User: What is the target, and where does the antibody sit on it?

Advisor: It is a GIY-YIG domain-containing protein from Candidatus Kuenenbacteria, possibly just one domain of it. The antibody Fv covers a mostly helical surface near the C-terminus, plus a neighbouring strand and loop. All structures and effects on binding here are computed, not measured.

User: The target sequence is: MSYKVYLLKSELDNTYYIGYTGDIENRLEYHNNGKVKYTSKKKPWRLIGYEEYNKENEARWREYTLKHNANEHYKFIKKVAKI

The starting heavy chain (HC) and light chain (LC) are: VH: EVKLHQSGAELVNPGASVKISCKAPGYFFDSLTTEWVKQRPGHGLEWIGEINPGEGKTNYNEKFKDKATFTADTSSNTAYMQLSSLTSDDSAVYYCAKGINPYWGQGTTVTVSS VL: DIELTQSPSSMYASLGERVTITCKASQDVSSYLNWFQQKPGKSPKTLIYHTNKLADGVPSRFSGSGSGQDYSLIISSLEFEDMGIYYCLQDYSGVMTFGGGTKLELK

Predicted structure:
């Protein structure tokens, strides 16, 4: 029972999307089937990588941090995309 | 260093509207929130709210819910804040920032004439 | 909303002195407290994240501590360039709030 804080990259325009989920396979399919409002316009999306957390609140807070803290945002992208 | 560029100073009449722009580098524009902050002369900093440009998702400080409107244009990597029904209390310097990190704009001074 | 009370509102200090600025929250913010510096005519600059994490490019003489409702920013040895106004910010809730600021002036 784990939660993943994940990084997607748009194949259309190379922009990034950050989210969290308890089911990464299903969630990626949701994005690429156009079922997520924002990400539908930039599909298809490629999963770059993720961090794992045991508790949902930890994953939710990490996602919040990555969307609100530029230093942590940059570090996450570098680590997950291995660049 | 990442630099955010805000639009220039505005001198406006009471009751009018203004739209402030904030341009950021494209590689993190969509996935990192844009924060908007107000600073009146002799007052501290006030968080107005935020927009996630990629999602279009907004979150407003209740004090500014009827005053400010956030939008974003991902094709130009530019976030916008519109201030409506301007009064003298809206005269301030307005900052944009990407998250709570050192990526702040230079500020936009809005002066509402009496 | 969570209120942040900074102390002192202003102070004078000499070069080389240890300076401590405090921020008290109206409720437990669970270490989600940040510190900013603003020099005259300039944009705010982030110093400290999450109580004690130093932002990139910030001198090591700055540090932070605290928990619950009580937080501190410490400058171990004051330098001339440290003059300005310091703000705390909580991001524990979905509505961020700033402290009232602490003006730091050279003796």

How are residues identified?

Advisor: Numbering is sequential along each chain. Antibody residues are marked HC or LC; all others belong to the target.

User: What does HC glutamate 55 to aspartate do?

Advisor: In CDR-H2, HC Glu55 forms a salt bridge with Lys67 and both packs against and hydrogen-bonds to Tyr17. Predicted affinity decreases. The mutant has no reliable pose, though aspartate may simply be too short for those partners.

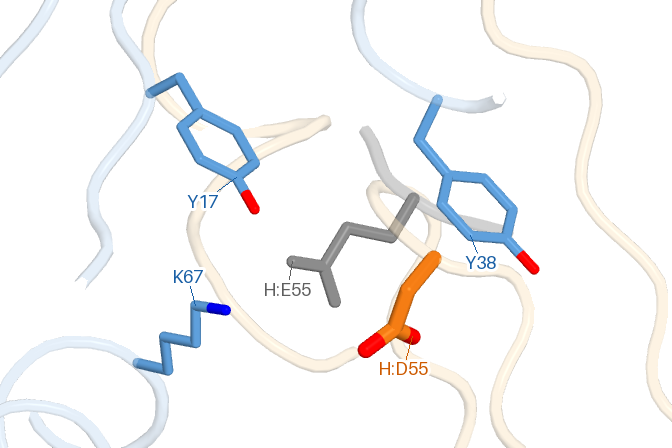
HC glutamate 55 to aspartate near Tyr17, Tyr38 and Lys67, with the old side chain gray, the new orange and target residues blue. Throughout, dashed lines are the polar contacts of just the one model drawn; only those that persist from model to model count as bonds in the text.

User: What about HC leucine 32 to phenylalanine, isoleucine 100 to glutamine and tyrosine 103 to leucine together?

Advisor: HC Leu32, in CDR-H1, nestles against Lys67, His68, Ala70 and His73. In CDR-H3, HC Ile100 pairs backbones with His68, and HC Tyr103 rests on Ala70. Predicted affinity decreases sharply. No dependable pose emerges; phenylalanine might crowd the site, but no single substitution can be blamed.

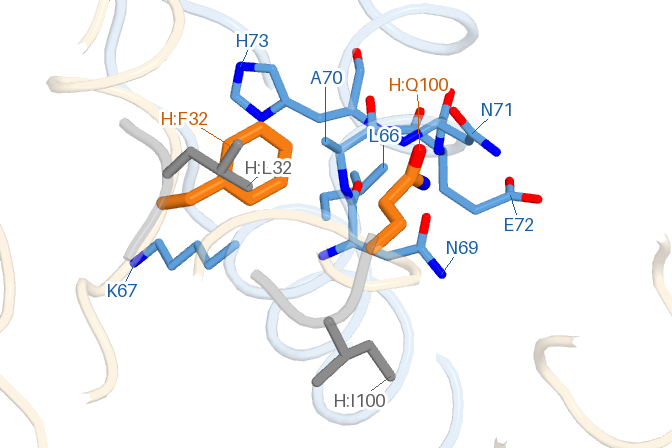
HC leucine 32 to phenylalanine and isoleucine 100 to glutamine, overlaid on the earlier pose near Lys67, Ala70 and His73.

User: And HC asparagine 52 to leucine?

Advisor: This CDR-H2 asparagine only grazes Lys67. The mutant shows an increase in predicted affinity and becomes the current lead. Leucine packs against Lys67, probably because a lysine's long hydrocarbon stem suits a nonpolar neighbour.

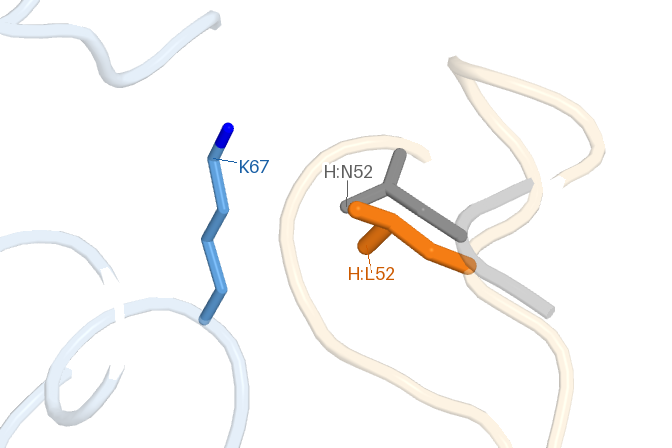
HC asparagine 52 to leucine beside Lys67.

User: How does HC glutamate 55 to aspartate fare on this background?

Advisor: Here HC Glu55 lies against Tyr38 and bridges to Lys67. Predicted affinity decreases. Aspartate keeps the Tyr38 packing but loses the salt bridge, suggesting that the negative charge needs glutamate's reach.

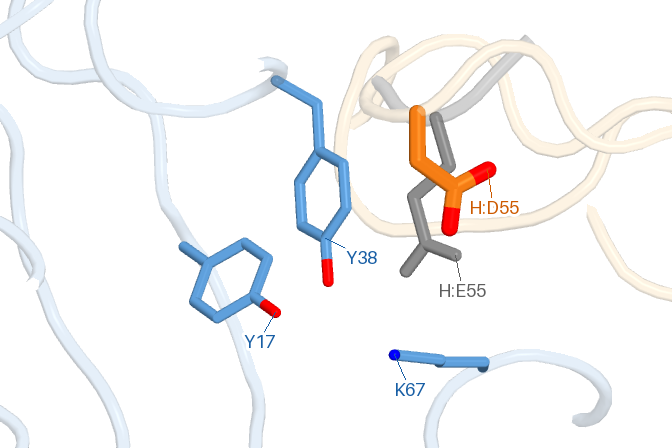
HC glutamate 55 to aspartate with Tyr17, Tyr38 and Lys67.

User: Suppose HC leucine 52 to valine, HC asparagine 101 to leucine and LC tyrosine 32 to lysine are combined?

Advisor: HC Leu52 contacts Lys67, HC Asn101 in CDR-H3 leans on Asn69, and LC Tyr32 in CDR-L1 packs and hydrogen-bonds with Trp61. A large decrease in predicted affinity follows. Valine and lysine hold no lasting target contact, and the new leucine merely brushes Asn69, Ala70 and Asn71. The lost packing probably adds up across these sites.

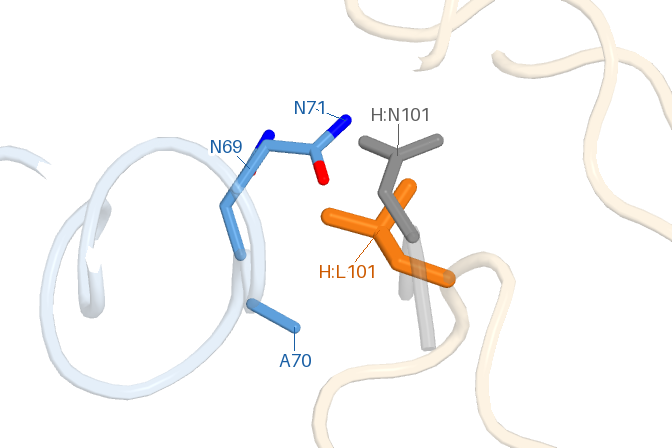
HC asparagine 101 to leucine near Asn69, Ala70 and Asn71.

User: What of HC asparagine 101 to alanine, with LC glycine 94 to arginine and LC methionine 96 to leucine?

Advisor: HC Asn101 packs on Asn69, while neither CDR-L3 residue consistently reaches the target. Predicted affinity increases, and all three substitutions join the current lead. HC Ala101 makes a backbone hydrogen bond to Asn71, LC Arg94 skims Tyr64, and LC Leu96 stays out of contact. A small side chain may let CDR-H3 settle closer, but the credit cannot be divided.

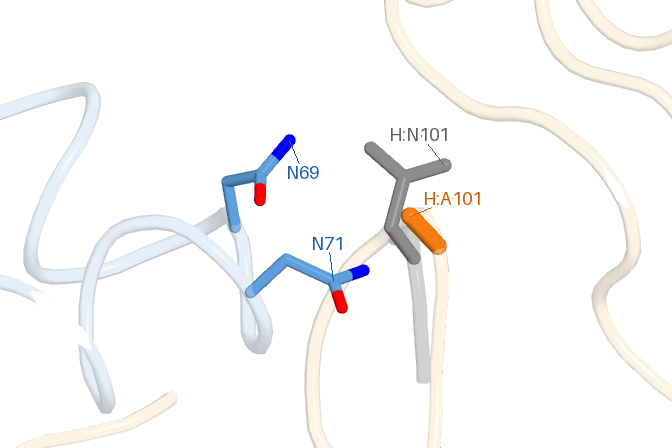
HC asparagine 101 to alanine near Asn69 and Asn71.

User: How about HC tyrosine 27 to leucine, lysine 98 to tyrosine and isoleucine 100 to glutamine?

Advisor: HC Tyr27 in CDR-H1 lies against Tyr16, HC Lys98 in CDR-H3 grazes Ala70, and HC Ile100 pairs backbones with His68. Together they decrease predicted affinity. Leucine shifts to Asn14, leaving Tyr16 to HC Phe28, and the new tyrosine still just grazes Ala70. Glutamine only brushes His68 and Asn69, so the lost backbone bond may contribute.

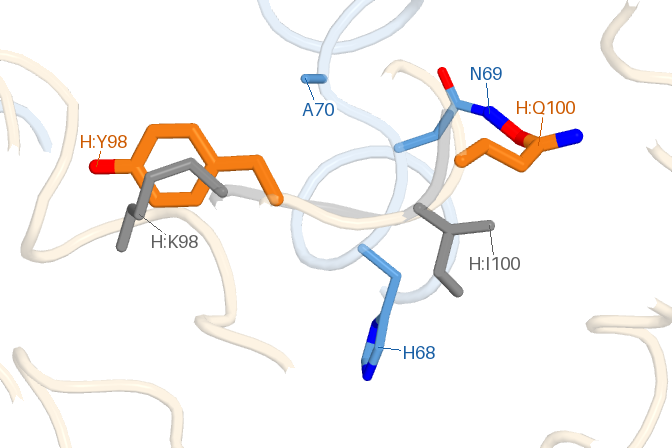
HC isoleucine 100 to glutamine and lysine 98 to tyrosine near His68, Asn69 and Ala70.

User: What happens with HC leucine 32 to proline, HC lysine 98 to glutamate and LC tyrosine 49 to asparagine?

Advisor: HC Leu32 fits against His68, Ala70 and His73, and HC Lys98 is at the edge of Ala70. LC Tyr49, in the framework, packs on Asn71 and hydrogen-bonds to Lys75. Predicted affinity decreases steeply. The pose is too uncertain to read contacts; proline could distort CDR-H1, but the charge reversal or lost ring could also matter.

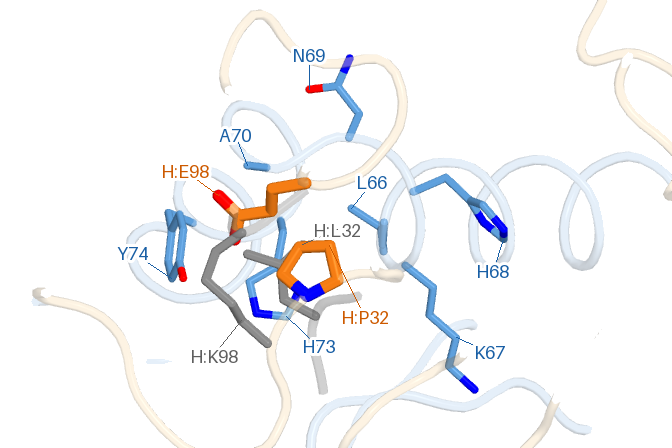
HC leucine 32 to proline and lysine 98 to glutamate near His68, Ala70 and His73.

User: And HC proline 102 to glycine?

Advisor: This CDR-H3 proline has only slight contact with Ala70. Predicted affinity increases greatly, making this mutant the current lead. Glycine is just as peripheral, but HC Tyr103 gains packing on Tyr74, while HC Ser31 loses a hydrogen bond to His73. The benefit is probably indirect, with a freer backbone letting the loop fit the target better.

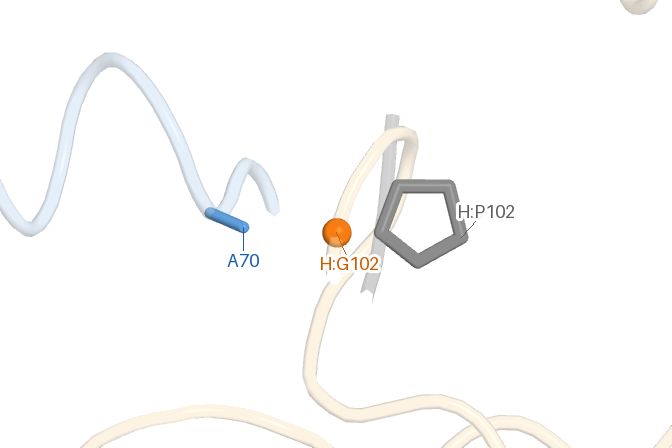
HC proline 102 to glycine beside Ala70.

User: What comes of HC threonine 33 to alanine, HC glutamate 50 to serine and LC tyrosine 49 to threonine?

Advisor: HC Thr33 in CDR-H1 pairs backbones with Lys67 and packs on His68, HC Glu50 in CDR-H2 hydrogen-bonds to His68, and LC Tyr49 covers Asn71. The decrease in predicted affinity is large. Alanine preserves its contacts, but serine and threonine scarcely reach their partners. HC Ile100 also loses its hold on His68 and Ala70, suggesting that these contacts support one another.

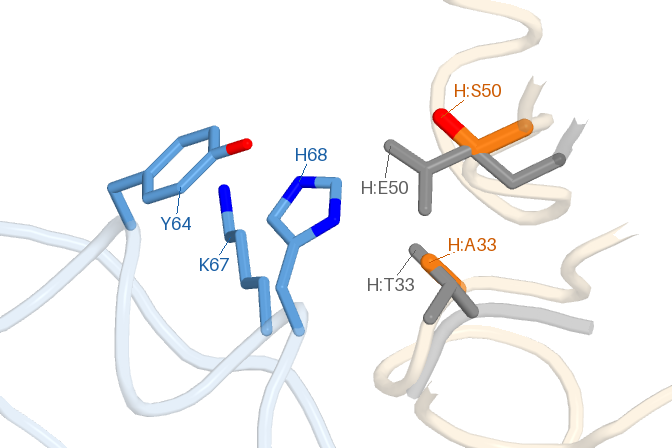
HC threonine 33 to alanine and glutamate 50 to serine near Tyr64, Lys67 and His68.

User: What about HC serine 31 to valine, leucine 32 to glutamate and glycine 99 to tyrosine?

Advisor: HC Ser31 in CDR-H1 lightly touches Tyr16, Tyr17, Leu66, Lys67 and His73. HC Leu32 packs among His68, Ala70, His73 and Tyr74, and HC Gly99 in CDR-H3 skims His68 and Ala70. Predicted affinity decreases markedly. The mutant cannot be placed with confidence; a buried charge or added bulk might each be responsible.

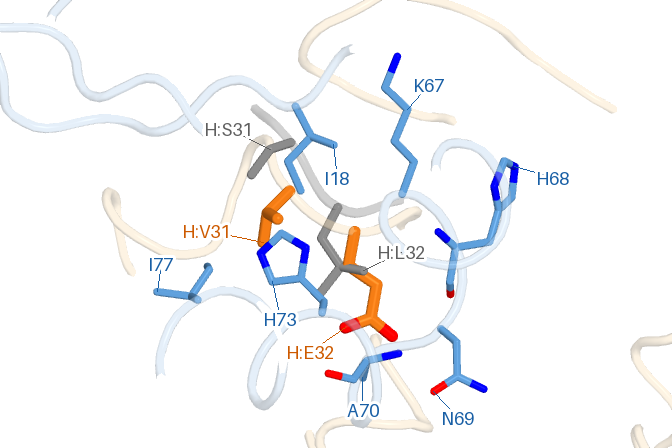
HC leucine 32 to glutamate and serine 31 to valine, overlaid on the earlier pose near Lys67, His68, Ala70 and His73.

User: What does HC aspartate 30 to glutamate change?

Advisor: In CDR-H1, HC Asp30 forms a salt bridge with Lys42. With glutamate, predicted affinity decreases. The bridge survives and packing on Thr15 is added, so the contacts do not explain the loss.

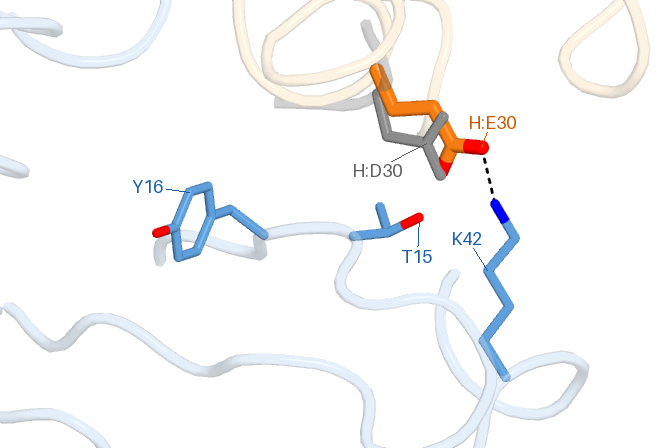
HC aspartate 30 to glutamate near Thr15, Tyr16 and Lys42.

User: And HC isoleucine 100 to leucine?

Advisor: HC Ile100 packs on His68 and pairs backbones with His68 and Ala70. This mutant decreases predicted affinity. Leucine keeps the His68 contacts but loses the Ala70 bond, perhaps by shifting the loop. That apparently outweighs new hydrogen bonds from HC Ser31 to His73 and LC Tyr49 to Glu72, and the separation of LC Lys53 from like-charged Lys75.

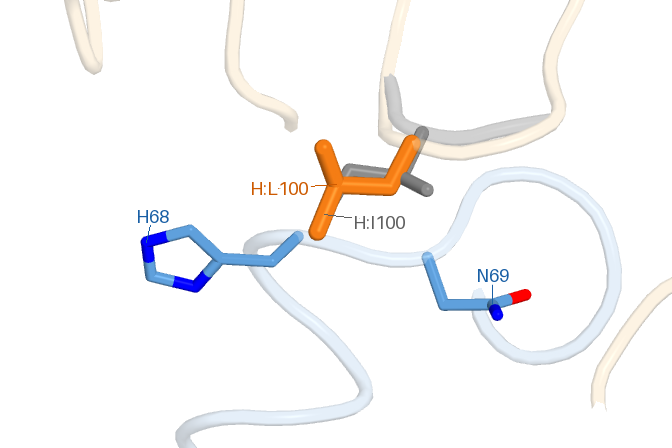
HC isoleucine 100 to leucine near His68 and Asn69.

User: How does HC serine 31 to histidine fare?

Advisor: The serine sits loosely among Tyr16, Tyr17, Leu66, Lys67 and His73. Predicted affinity decreases substantially. Histidine packs on Tyr17 and Tyr38, HC Asp30 gains Tyr38 contacts and HC Tyr103 meets Ala70. However, HC Glu55 leaves Tyr38 and HC Ile100 loses its Ala70 bond, so the ring probably nudges the interface out of register.

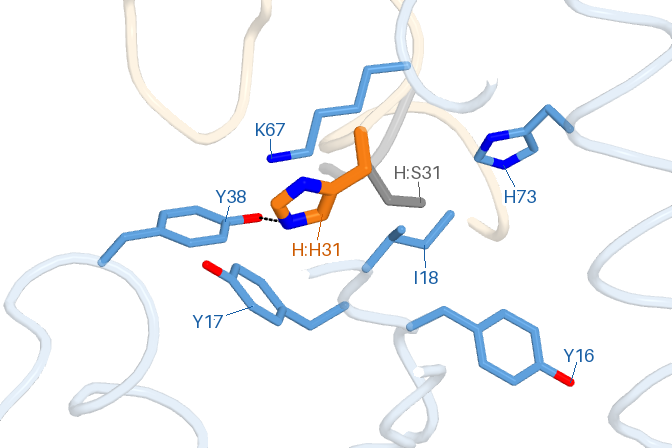
HC serine 31 to histidine near Tyr17, Tyr38, Lys67 and His73.

User: What about HC phenylalanine 28 to tyrosine?

Advisor: This CDR-H1 ring lies against His73 and Tyr74. Predicted affinity is essentially unchanged, and the current lead stays. Tyrosine keeps only the Tyr74 packing, suggesting that either aromatic ring serves here.

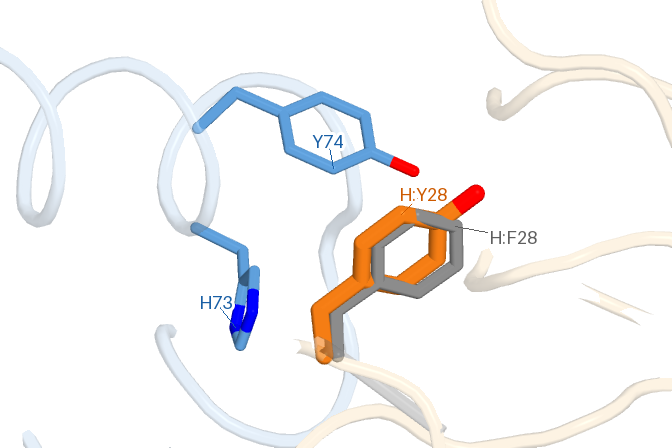
HC phenylalanine 28 to tyrosine beside His73 and Tyr74.

User: And HC isoleucine 100 to histidine?

Advisor: The isoleucine rests on His68, with backbone bonds to His68 and Ala70. Predicted affinity holds about level, so the substitution is not kept. Histidine retains all these contacts; HC Glu50 loses its His68 bond, while LC Lys53 parts from Lys75. Set beside leucine, this suggests that backbone placement matters more than hydrophobicity.

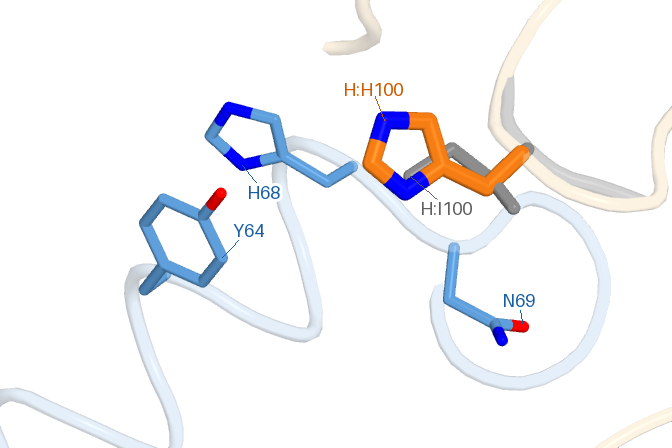
HC isoleucine 100 to histidine near Tyr64, His68 and Asn69.

User: What does HC serine 31 to glycine do?

Advisor: HC Ser31 makes light contact with Tyr16, Tyr17, Leu66, Lys67 and His73. The result is a decrease in predicted affinity. Glycine no longer reaches either tyrosine, although HC Asp30 gains packing on Thr15. Serine may fill this space without crowding it.

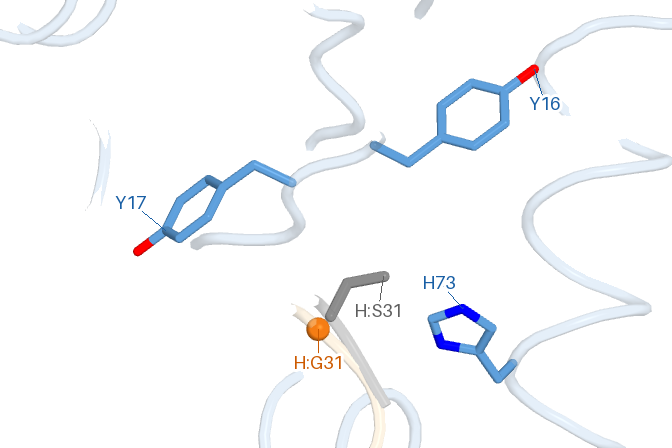
HC serine 31 to glycine near Tyr16, Tyr17 and His73.

User: Which design is best overall?

Advisor: The current lead, with a confidently modelled interface and a large increase in predicted affinity over the start. It carries HC Leu52, HC Ala101, HC Gly102, LC Arg94 and LC Leu96.

Its sequences are: VH: EVKLHQSGAELVNPGASVKISCKAPGYFFDSLTTEWVKQRPGHGLEWIGEILPGEGKTNYNEKFKDKATFTADTSSNTAYMQLSSLTSDDSAVYYCAKGIAGYWGQGTTVTVSS VL: DIELTQSPSSMYASLGERVTITCKASQDVSSYLNWFQQKPGKSPKTLIYHTNKLADGVPSRFSGSGSGQDYSLIISSLEFEDMGIYYCLQDYSRVLTFGGGTKLELK

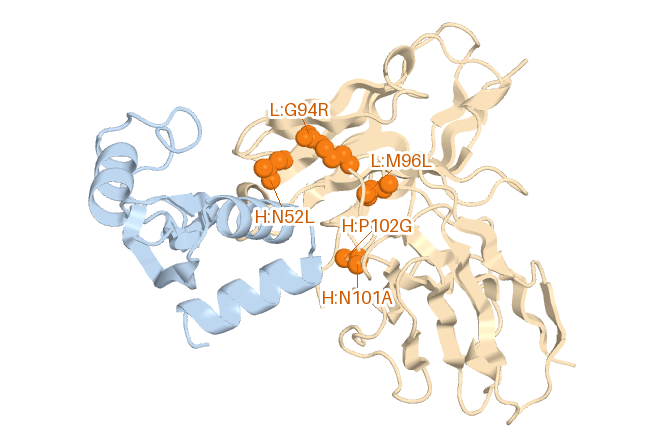
The final complex, with the target pale blue, the antibody pale orange and side chains that differ from the start as orange spheres.

User: So what does this target want from a binder?

Advisor: The predictions favor backbone pairing along Lys67 to Asn71, supplied by HC Thr33, HC Ile100 and HC Ala101, with flexible glycine at HC 102. Histidine also serves at HC 100. Lys67 suits leucine at HC 52 and a long acidic side chain at HC 55, whereas Lys42 prefers aspartate at HC 30. Serine fits best at HC 31, and either phenylalanine or tyrosine at HC 28 can meet Tyr74.

They also favor keeping HC Leu32 against His68, Ala70, His73 and Tyr74, HC Glu50 by His68, and the rings of HC Tyr27, HC Tyr103, LC Tyr32 and LC Tyr49, though these are only tested in combinations. The changes to avoid are shortening HC Glu55, lengthening HC Asp30, enlarging or removing the HC Ser31 side chain, and pulling the CDR-H3 backbone away from His68 and Ala70.